The target was a DUF4240 domain-containing protein from Acinetobacter.

Target sequence: MNYEIKNSYFHKIIRDQKFSEFSEVRYSCFLILDYLIVAGRDLEVSFSFDELRENIDQKISDEDFITSVFYLTREDIKILDQGFSAWKAVEDRYVEVRKEKVLRMINSKQFSHPYTGIELTEDQFFEEVIPFFAVTKYFLDHKNDSI

Starting minibinder sequence: MSRERRRERERELPKRIESVIELMEEFAERARRAGPRSWIMGALYIHALANEYDDDELFRKAVSYVREVRRR

Predicted complex (target, then binder):
């Protein structure tokens, strides 16, 4: 793995991560960060999991990639926020659903569509409630800062 | 209405670390049995759950479970 660490605020934070045993995860974090610096232009931009995956080195394993995305959502990193959305017919768009509500439904194993209240199977719920990722204000404020 | 609101409160996320780990393992088991799409969703939920508690040990556990599930 040959990655030249850039001189920026967030590259330093990822370089100095406390989970040194996860070198492939760190490499993936660097690649995602490089993509987000270009593509994450404002708070209105969101990314699907697949969109992030397609723009990153395909040699990175799916498990290391998933881990790296969620590493960037950690409170001590806070480059990304992770959310869930579902189709809201009255607004004719996908609307964010509170993460706690989604996780509680999964914990209770009682699934319903967040906006219609219609009972769903587990598989239907996973099809209707879509994860997304968005850059944070903290990221936008510092993404062009150098060490 | 009030019963549904009461039921939602009664289904709050686990507070104990052991209970959180059990839930993460349940997600991992479902991902192992399902096809690639369910694996990805399972992995996403394992990590989302772990991050809800902002705990380094849970993060390490999430990494371990996701890697173990993928090998199947």

All structures and changes in binding were predicted by computation, not measured in the laboratory.

The first candidate combined Tyr45Phe, His47Asn and Asp54Gly, and was predicted to improve binding. Without its hydroxyl, the binder's ring at position 45 still met target Phe84, Ile106 and Phe126 and added Val102 and Phe125, greasy surroundings that plausibly suited phenylalanine. Binder Asn47 stayed against target Phe70 but hydrogen-bonded to Thr73 in place of Thr67, while the glycine gave up a contact with target Glu75. No single change could be credited, and all three entered the running best.

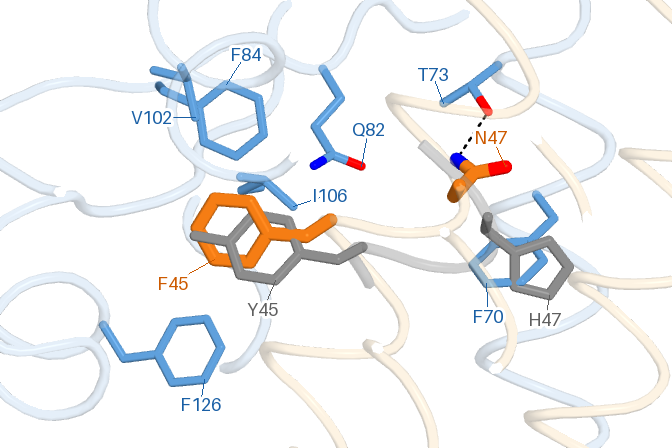
Tyr45Phe and His47Asn near target Phe70, Thr73, Phe84 and Phe126, with old side chains in gray, new ones in orange and target residues in blue. Each close-up shows one of several predicted models, with close polar atoms joined by dashes; the discussion ignores those that don't recur across predictions.

Ala43Leu with Arg67Lys was expected to enhance affinity and was carried forward. The binder's alanine had only grazed target Phe70, whereas the longer leucine reached Ile66. The lysine remained against target Glu63 but lacked the arginine's salt bridge to Asp64 and hydrogen bond to Thr67. The added hydrophobic contact may have outweighed these polar losses.

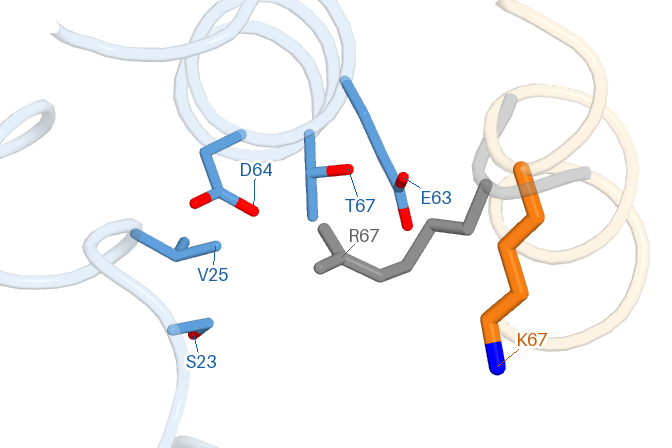
Arg67Lys beside target Glu63, Asp64 and Thr67.

Leu23Glu, Tyr65Phe and Val66Ile together were predicted to impair binding severely, and the discarded candidate could not be placed reliably on the target. Binder Leu23 had rested on target Ile106 and Asn107, and binder Val66 on target Glu63, Ile66 and Phe70; the tyrosine had made no lasting contact. A charge at the first site or extra bulk at the second could have disturbed the fit.

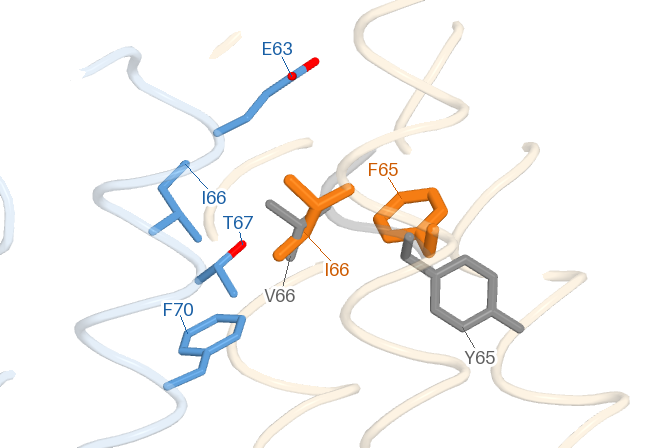
Val66Ile and Tyr65Phe with target Glu63, Ile66, Thr67 and Phe70.

A candidate bearing Ile40Glu, Leu44Tyr and Asp56Glu was expected to reduce affinity and was set aside. Binder Glu40 still touched target Phe49 but brought a negative charge close to Asp50, a likely source of repulsion. The tyrosine retained the leucine's contacts and added a hydrogen bond to the backbone of target Phe49, though its size may have carried a cost. Binder Glu56 preserved the salt bridge to target Arg74.

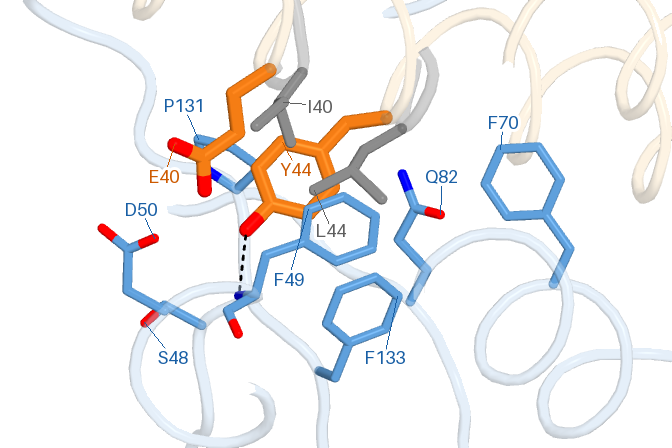
Leu44Tyr and Ile40Glu among target Phe49, Asp50, Gln82, Pro131 and Phe133.

For Ala48Gln and Phe59Ala, the prediction was greatly impaired binding with no dependable arrangement of the complex, so neither was kept. Binder Ala48 had sat against target Phe84, where glutamine may have lacked room. Binder Phe59 had covered target Phe70, Tyr71 and Arg74, a surface that alanine's methyl group could hardly span.

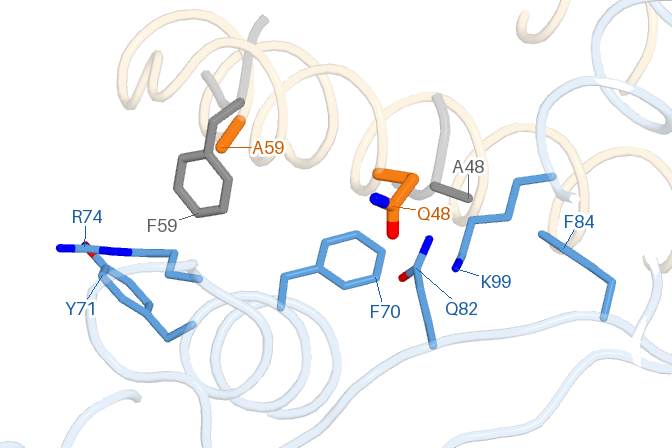
Ala48Gln and Phe59Ala with target Phe70, Tyr71, Arg74 and Phe84.

Arg16Gly, Met41Arg and Gly42Leu were jointly expected to enhance affinity, giving a new running best. Binder Arg41 kept the methionine's contact with target Pro131 and also hydrogen-bonded to the backbone of Phe126, as its long stem and polar tip allowed. Binder Leu42 lay against that same phenylalanine, which glycine had scarcely reached. Either addition could have helped; position 16, in a binder loop, made no consistent contact before or after.

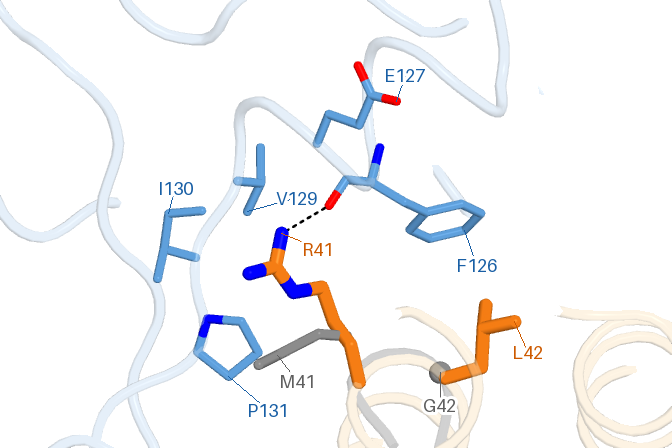
Met41Arg and Gly42Leu beside target Phe126, Glu127 and Pro131.

The combination of Ile40Leu, Val63Leu and Lys67Ala was predicted to impair binding and was dropped. Both leucines gained neighbors, binder Leu40 reaching target Ile66 and binder Leu63 reaching target Phe70 and Tyr71. However, the new alanine nearly lost touch with target Glu63, and binder Glu12 and Ala62 parted from target Arg104 and Phe70, respectively. The added packing apparently did not compensate.

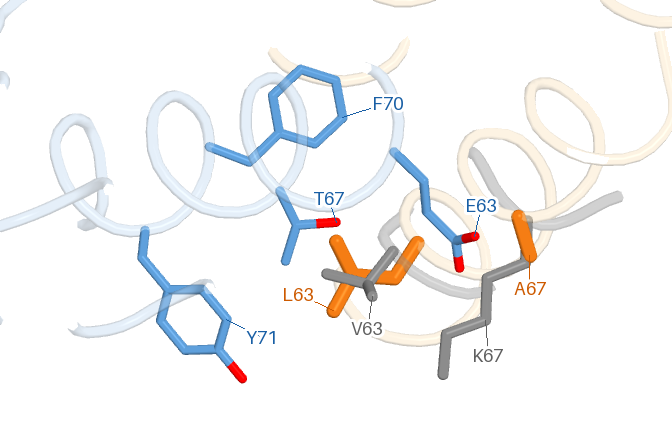
Val63Leu and Lys67Ala facing target Glu63, Thr67, Phe70 and Tyr71.

Pairing Arg41Ser with Phe59Leu was expected to reduce affinity, and the running best stood. The short serine lost the hydrogen bond to the backbone of target Phe126 and only brushed Pro131. The leucine held on to target Arg74 but not Phe70 or Tyr71, suggesting that this aromatic patch preferred an aromatic partner, although the two effects were not separated.

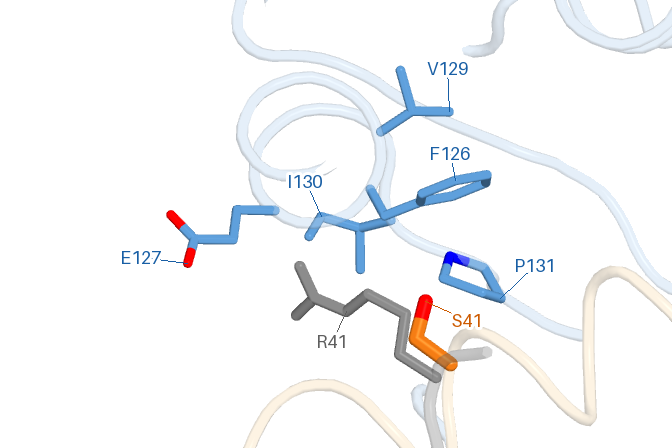
Arg41Ser near target Phe126, Val129 and Pro131.

With Leu13Gly, Leu49Asn and Asp56Asn, binding was predicted to be severely impaired; no trustworthy complex emerged, and the changes were discarded. Both binder leucines had lain against target Leu103, and the aspartate had formed a salt bridge with target Arg74. Removing hydrophobic cover and a charge pair at once probably undermined two separate parts of the interface.

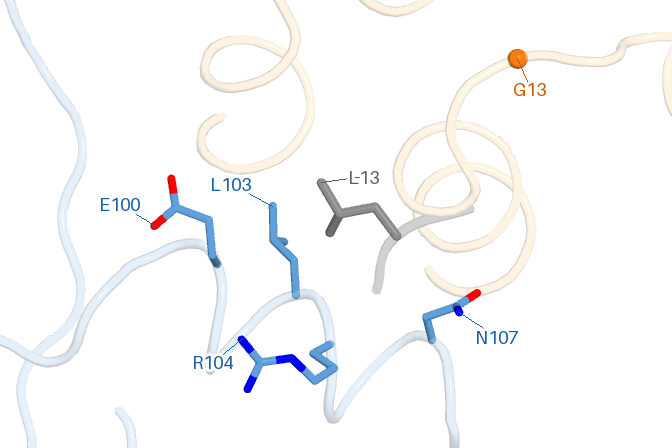
Leu13Gly, with the candidate superimposed on the earlier design's pose, near target Glu100, Leu103, Arg104 and Asn107.

Glu12Asp, Arg41Lys and Glu52Asp left expected affinity about the same and were not adopted. Like arginine, binder Lys41 donated a hydrogen bond to the backbone of target Phe126 and touched Pro131, and it also met Ile130. Binder Asp52 remained against target Leu103. The shorter Asp12 of the binder lost the salt bridge to target Arg104, which therefore seemed dispensable.

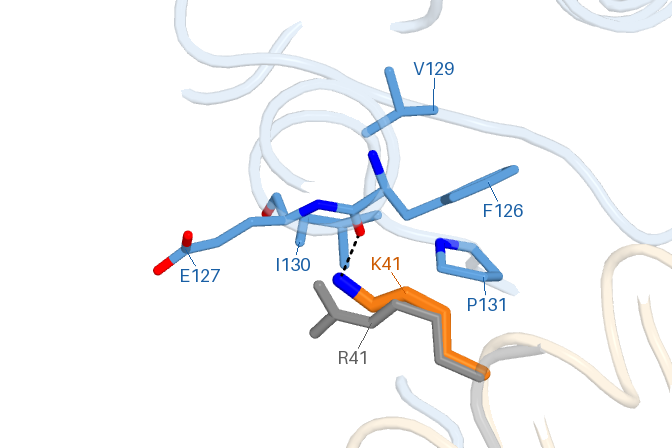
Arg41Lys alongside target Phe126, Ile130 and Pro131.

Arg41Glu with Asn47Val was expected to reduce affinity sharply, and the candidate, whose placement was uncertain, was rejected. Glutamate could not donate the hydrogen bond that arginine had made to the backbone of target Phe126. Nor could valine's side chain replace the asparagine's bonds to target Thr73 and Gln82. Either loss might have accounted for the result.

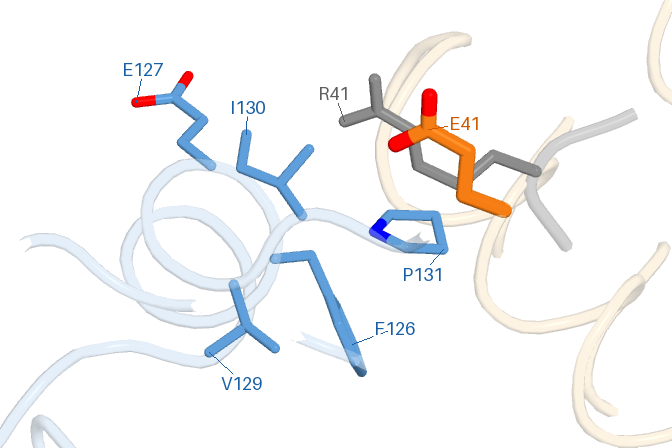
Arg41Glu with target Phe126, Glu127 and Pro131.

A candidate containing Ser19Arg, Phe27Leu and Arg30Lys was predicted to improve binding and became the running best. Where serine had made no stable contact, binder Arg19 hydrogen-bonded to both the side chain and backbone of target Asn107. Binder Leu13 also gained contacts with target Glu100, Arg104 and Asn107. The other changes shed interactions: the new leucine kept target Phe126 but lost Ile106, and the lysine kept a salt bridge to target Asp123 but not to Glu122. The network around target Asn107 was thus the likeliest benefit, though it was not tested alone.

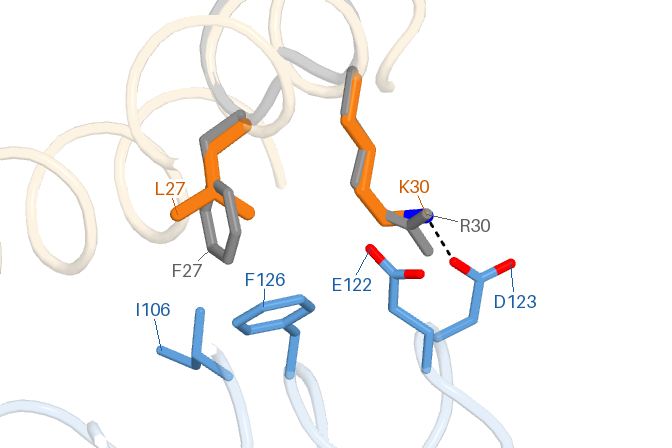
Arg30Lys and Phe27Leu near target Ile106, Glu122, Asp123 and Phe126.

Introducing Pro14Glu, Lys67Arg and Arg70Met made little difference to predicted binding, so the running best was retained. Binder Met70 settled against target Asp62 and Glu63, which the old arginine had only skimmed, and binder Arg67 touched target Glu63 as lysine had. The glutamate lost the proline's contact with target Asn107. These gains and losses may have cancelled.

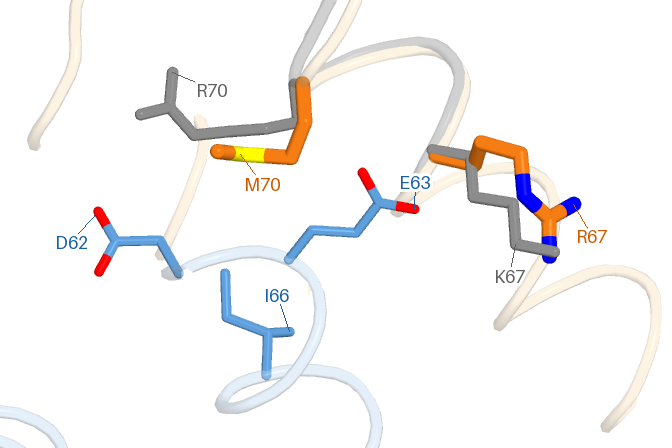
Arg70Met and Lys67Arg opposite target Asp62, Glu63 and Ile66.

Glu12Arg, Glu26Pro and Phe59Lys were expected to reduce affinity greatly and were not kept. All three binder positions disengaged, losing, respectively, a backbone hydrogen bond to target Asn107, a salt bridge to Lys109, and packing against Phe70, Tyr71 and Arg74. Proline may also have distorted the binder's second helix, while lysine was probably ill suited to an aromatic patch bordered by a positive charge.

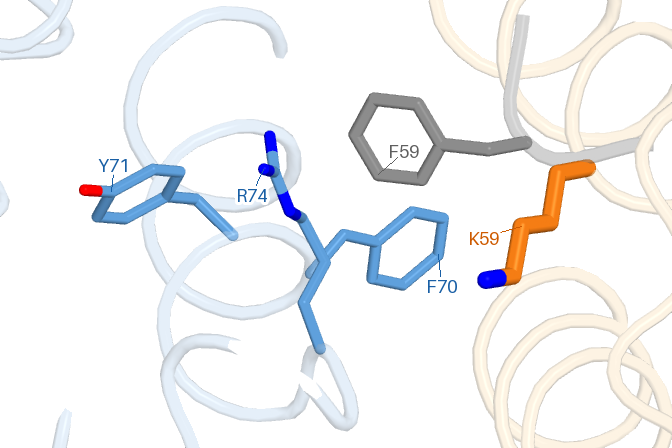
Phe59Lys with target Phe70, Tyr71 and Arg74.

After Glu10Pro, Glu26Arg and Leu43Phe, predicted binding was essentially unchanged, and the candidate was passed over. Reversing the charge at binder position 26 exchanged a salt bridge with target Lys109 for one with Glu122, perhaps an even trade, although the arginine stayed near the like-charged lysine. Binder Phe43 made fuller contact with target Phe70 than leucine had, and binder position 10 remained outside the interface.

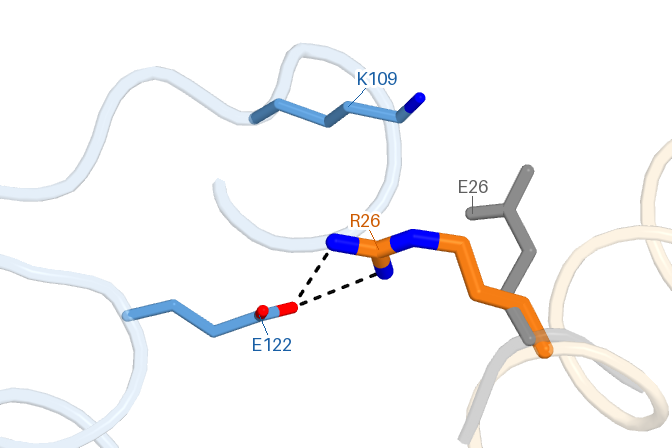
Glu26Arg near target Lys109 and Glu122.

Phe45Lys, Asn47Trp and Phe59Arg were predicted to impair binding drastically, yielded no credible binding mode, and were discarded. Binder Phe45 had nestled among target Phe84, Val102, Ile106, Phe126, Val129 and Pro131, where burying a charge would probably be costly. Bulky tryptophan replaced a compact hydrogen-bonding partner of target Thr73 and Gln82, and arginine put a positive charge where a ring had met target Arg74.

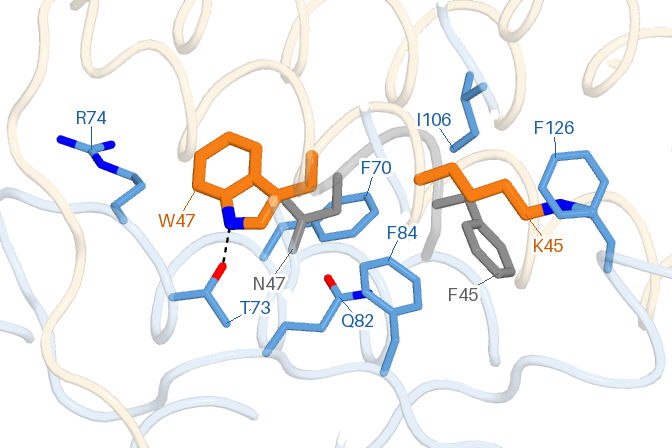
Phe45Lys and Asn47Trp among target Phe70, Thr73, Gln82, Phe84, Ile106 and Phe126.

For Leu42Thr, Leu44Glu and Phe45Leu, a large reduction in affinity was expected, and the running best stayed in place. Binder Thr42 lost contact with target Phe126, while binder Leu45 reached only Phe84 and Phe126 in the target's hydrophobic pocket. Binder Glu44 kept the leucine's contacts, but thereby set a charge against target Phe49, Pro131 and Phe133, presumably at the price of shedding its surrounding water.

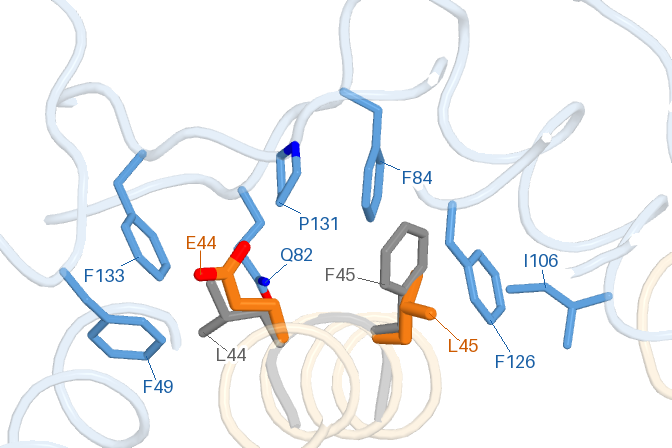
Phe45Leu and Leu44Glu with target Phe49, Phe84, Phe126, Pro131 and Phe133.

Combining Leu13His, Leu23Gln and Asn51Tyr was predicted to impair binding, so none was carried forward. The histidine lost the leucine's contacts with target Glu100, Leu103, Arg104 and Asn107, and the glutamine only grazed Asn107. The tyrosine lay against target Thr73 and Glu75 without the asparagine's hydrogen bonds to Thr73. Binder Glu12, Pro14 and Arg19 also lost interactions with target Asn107, suggesting that this region had loosened.

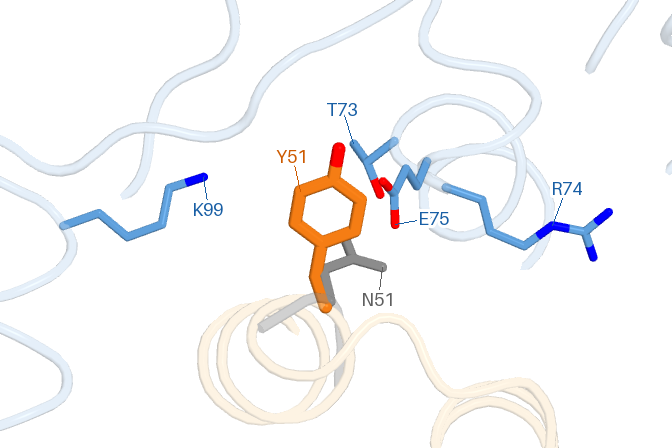
Asn51Tyr beside target Thr73, Arg74, Glu75 and Lys99.

The reversions Gly16Arg and Lys30Arg were expected to leave affinity much as it was and were not retained. Binder position 16 again made no consistent contact. Binder Arg30 formed salt bridges with target Glu122 as well as Asp123 but lost its contact with Phe126, so either basic residue appeared to serve.

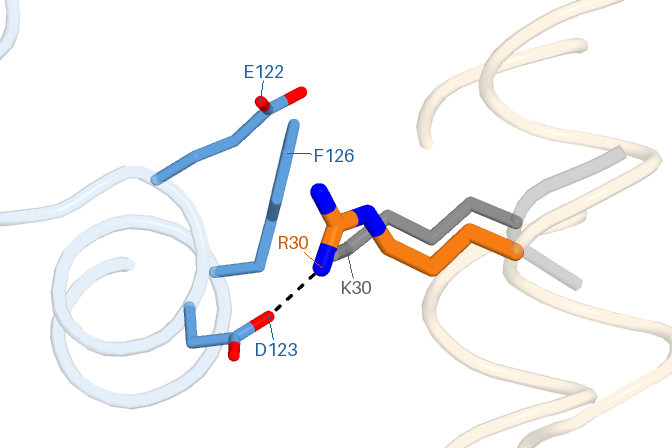
Lys30Arg near target Glu122, Asp123 and Phe126.

The best design overall was the twelfth candidate, which was predicted to bind far better than the starting design. It carried Ser19Arg, Phe27Leu and Arg30Lys on top of Arg16Gly, Met41Arg, Gly42Leu, Ala43Leu, Tyr45Phe, His47Asn, Asp54Gly and Arg67Lys.

Final sequence: MSRERRRERERELPKGIERVIELMEELAEKARRAGPRSWIRLLLFINALANEYGDDELFRKAVSYVKEVRRR

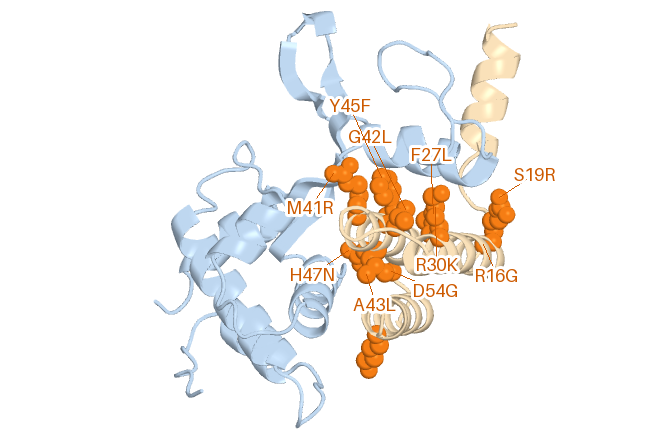
The whole final complex, with the target in pale blue, the binder in pale orange and side chains that differ from the start as orange spheres.

Because changes were always made in groups, the preferences of single positions remained inferences. The predictions favored a hydrophobic center on the binder's third and fourth helices: phenylalanine at 45 in the pocket around target Phe84, Ile106 and Phe126, and phenylalanine at 59 against target Phe70, Tyr71 and Arg74. Around these, they favored binder Ile40 and Leu44 against target Phe49, a small residue at binder position 48, binder Leu42 against target Phe126, and binder Leu13 and Leu49 against target Leu103.

Among the binder's polar positions, the predictions favored arginine or lysine at 41 to reach the backbone of target Phe126, asparagines at 47 and 51 to bond with target Thr73, arginine at 19 for target Asn107, a basic residue at 30 near target Asp123, and an acidic one at 56 for target Arg74. They argued against charges at binder positions 23, 40, 44, 45 and 59, against smaller replacements for either central phenylalanine, against proline within the second helix, and against giving up the hydrogen bonds at 41, 47 and 51.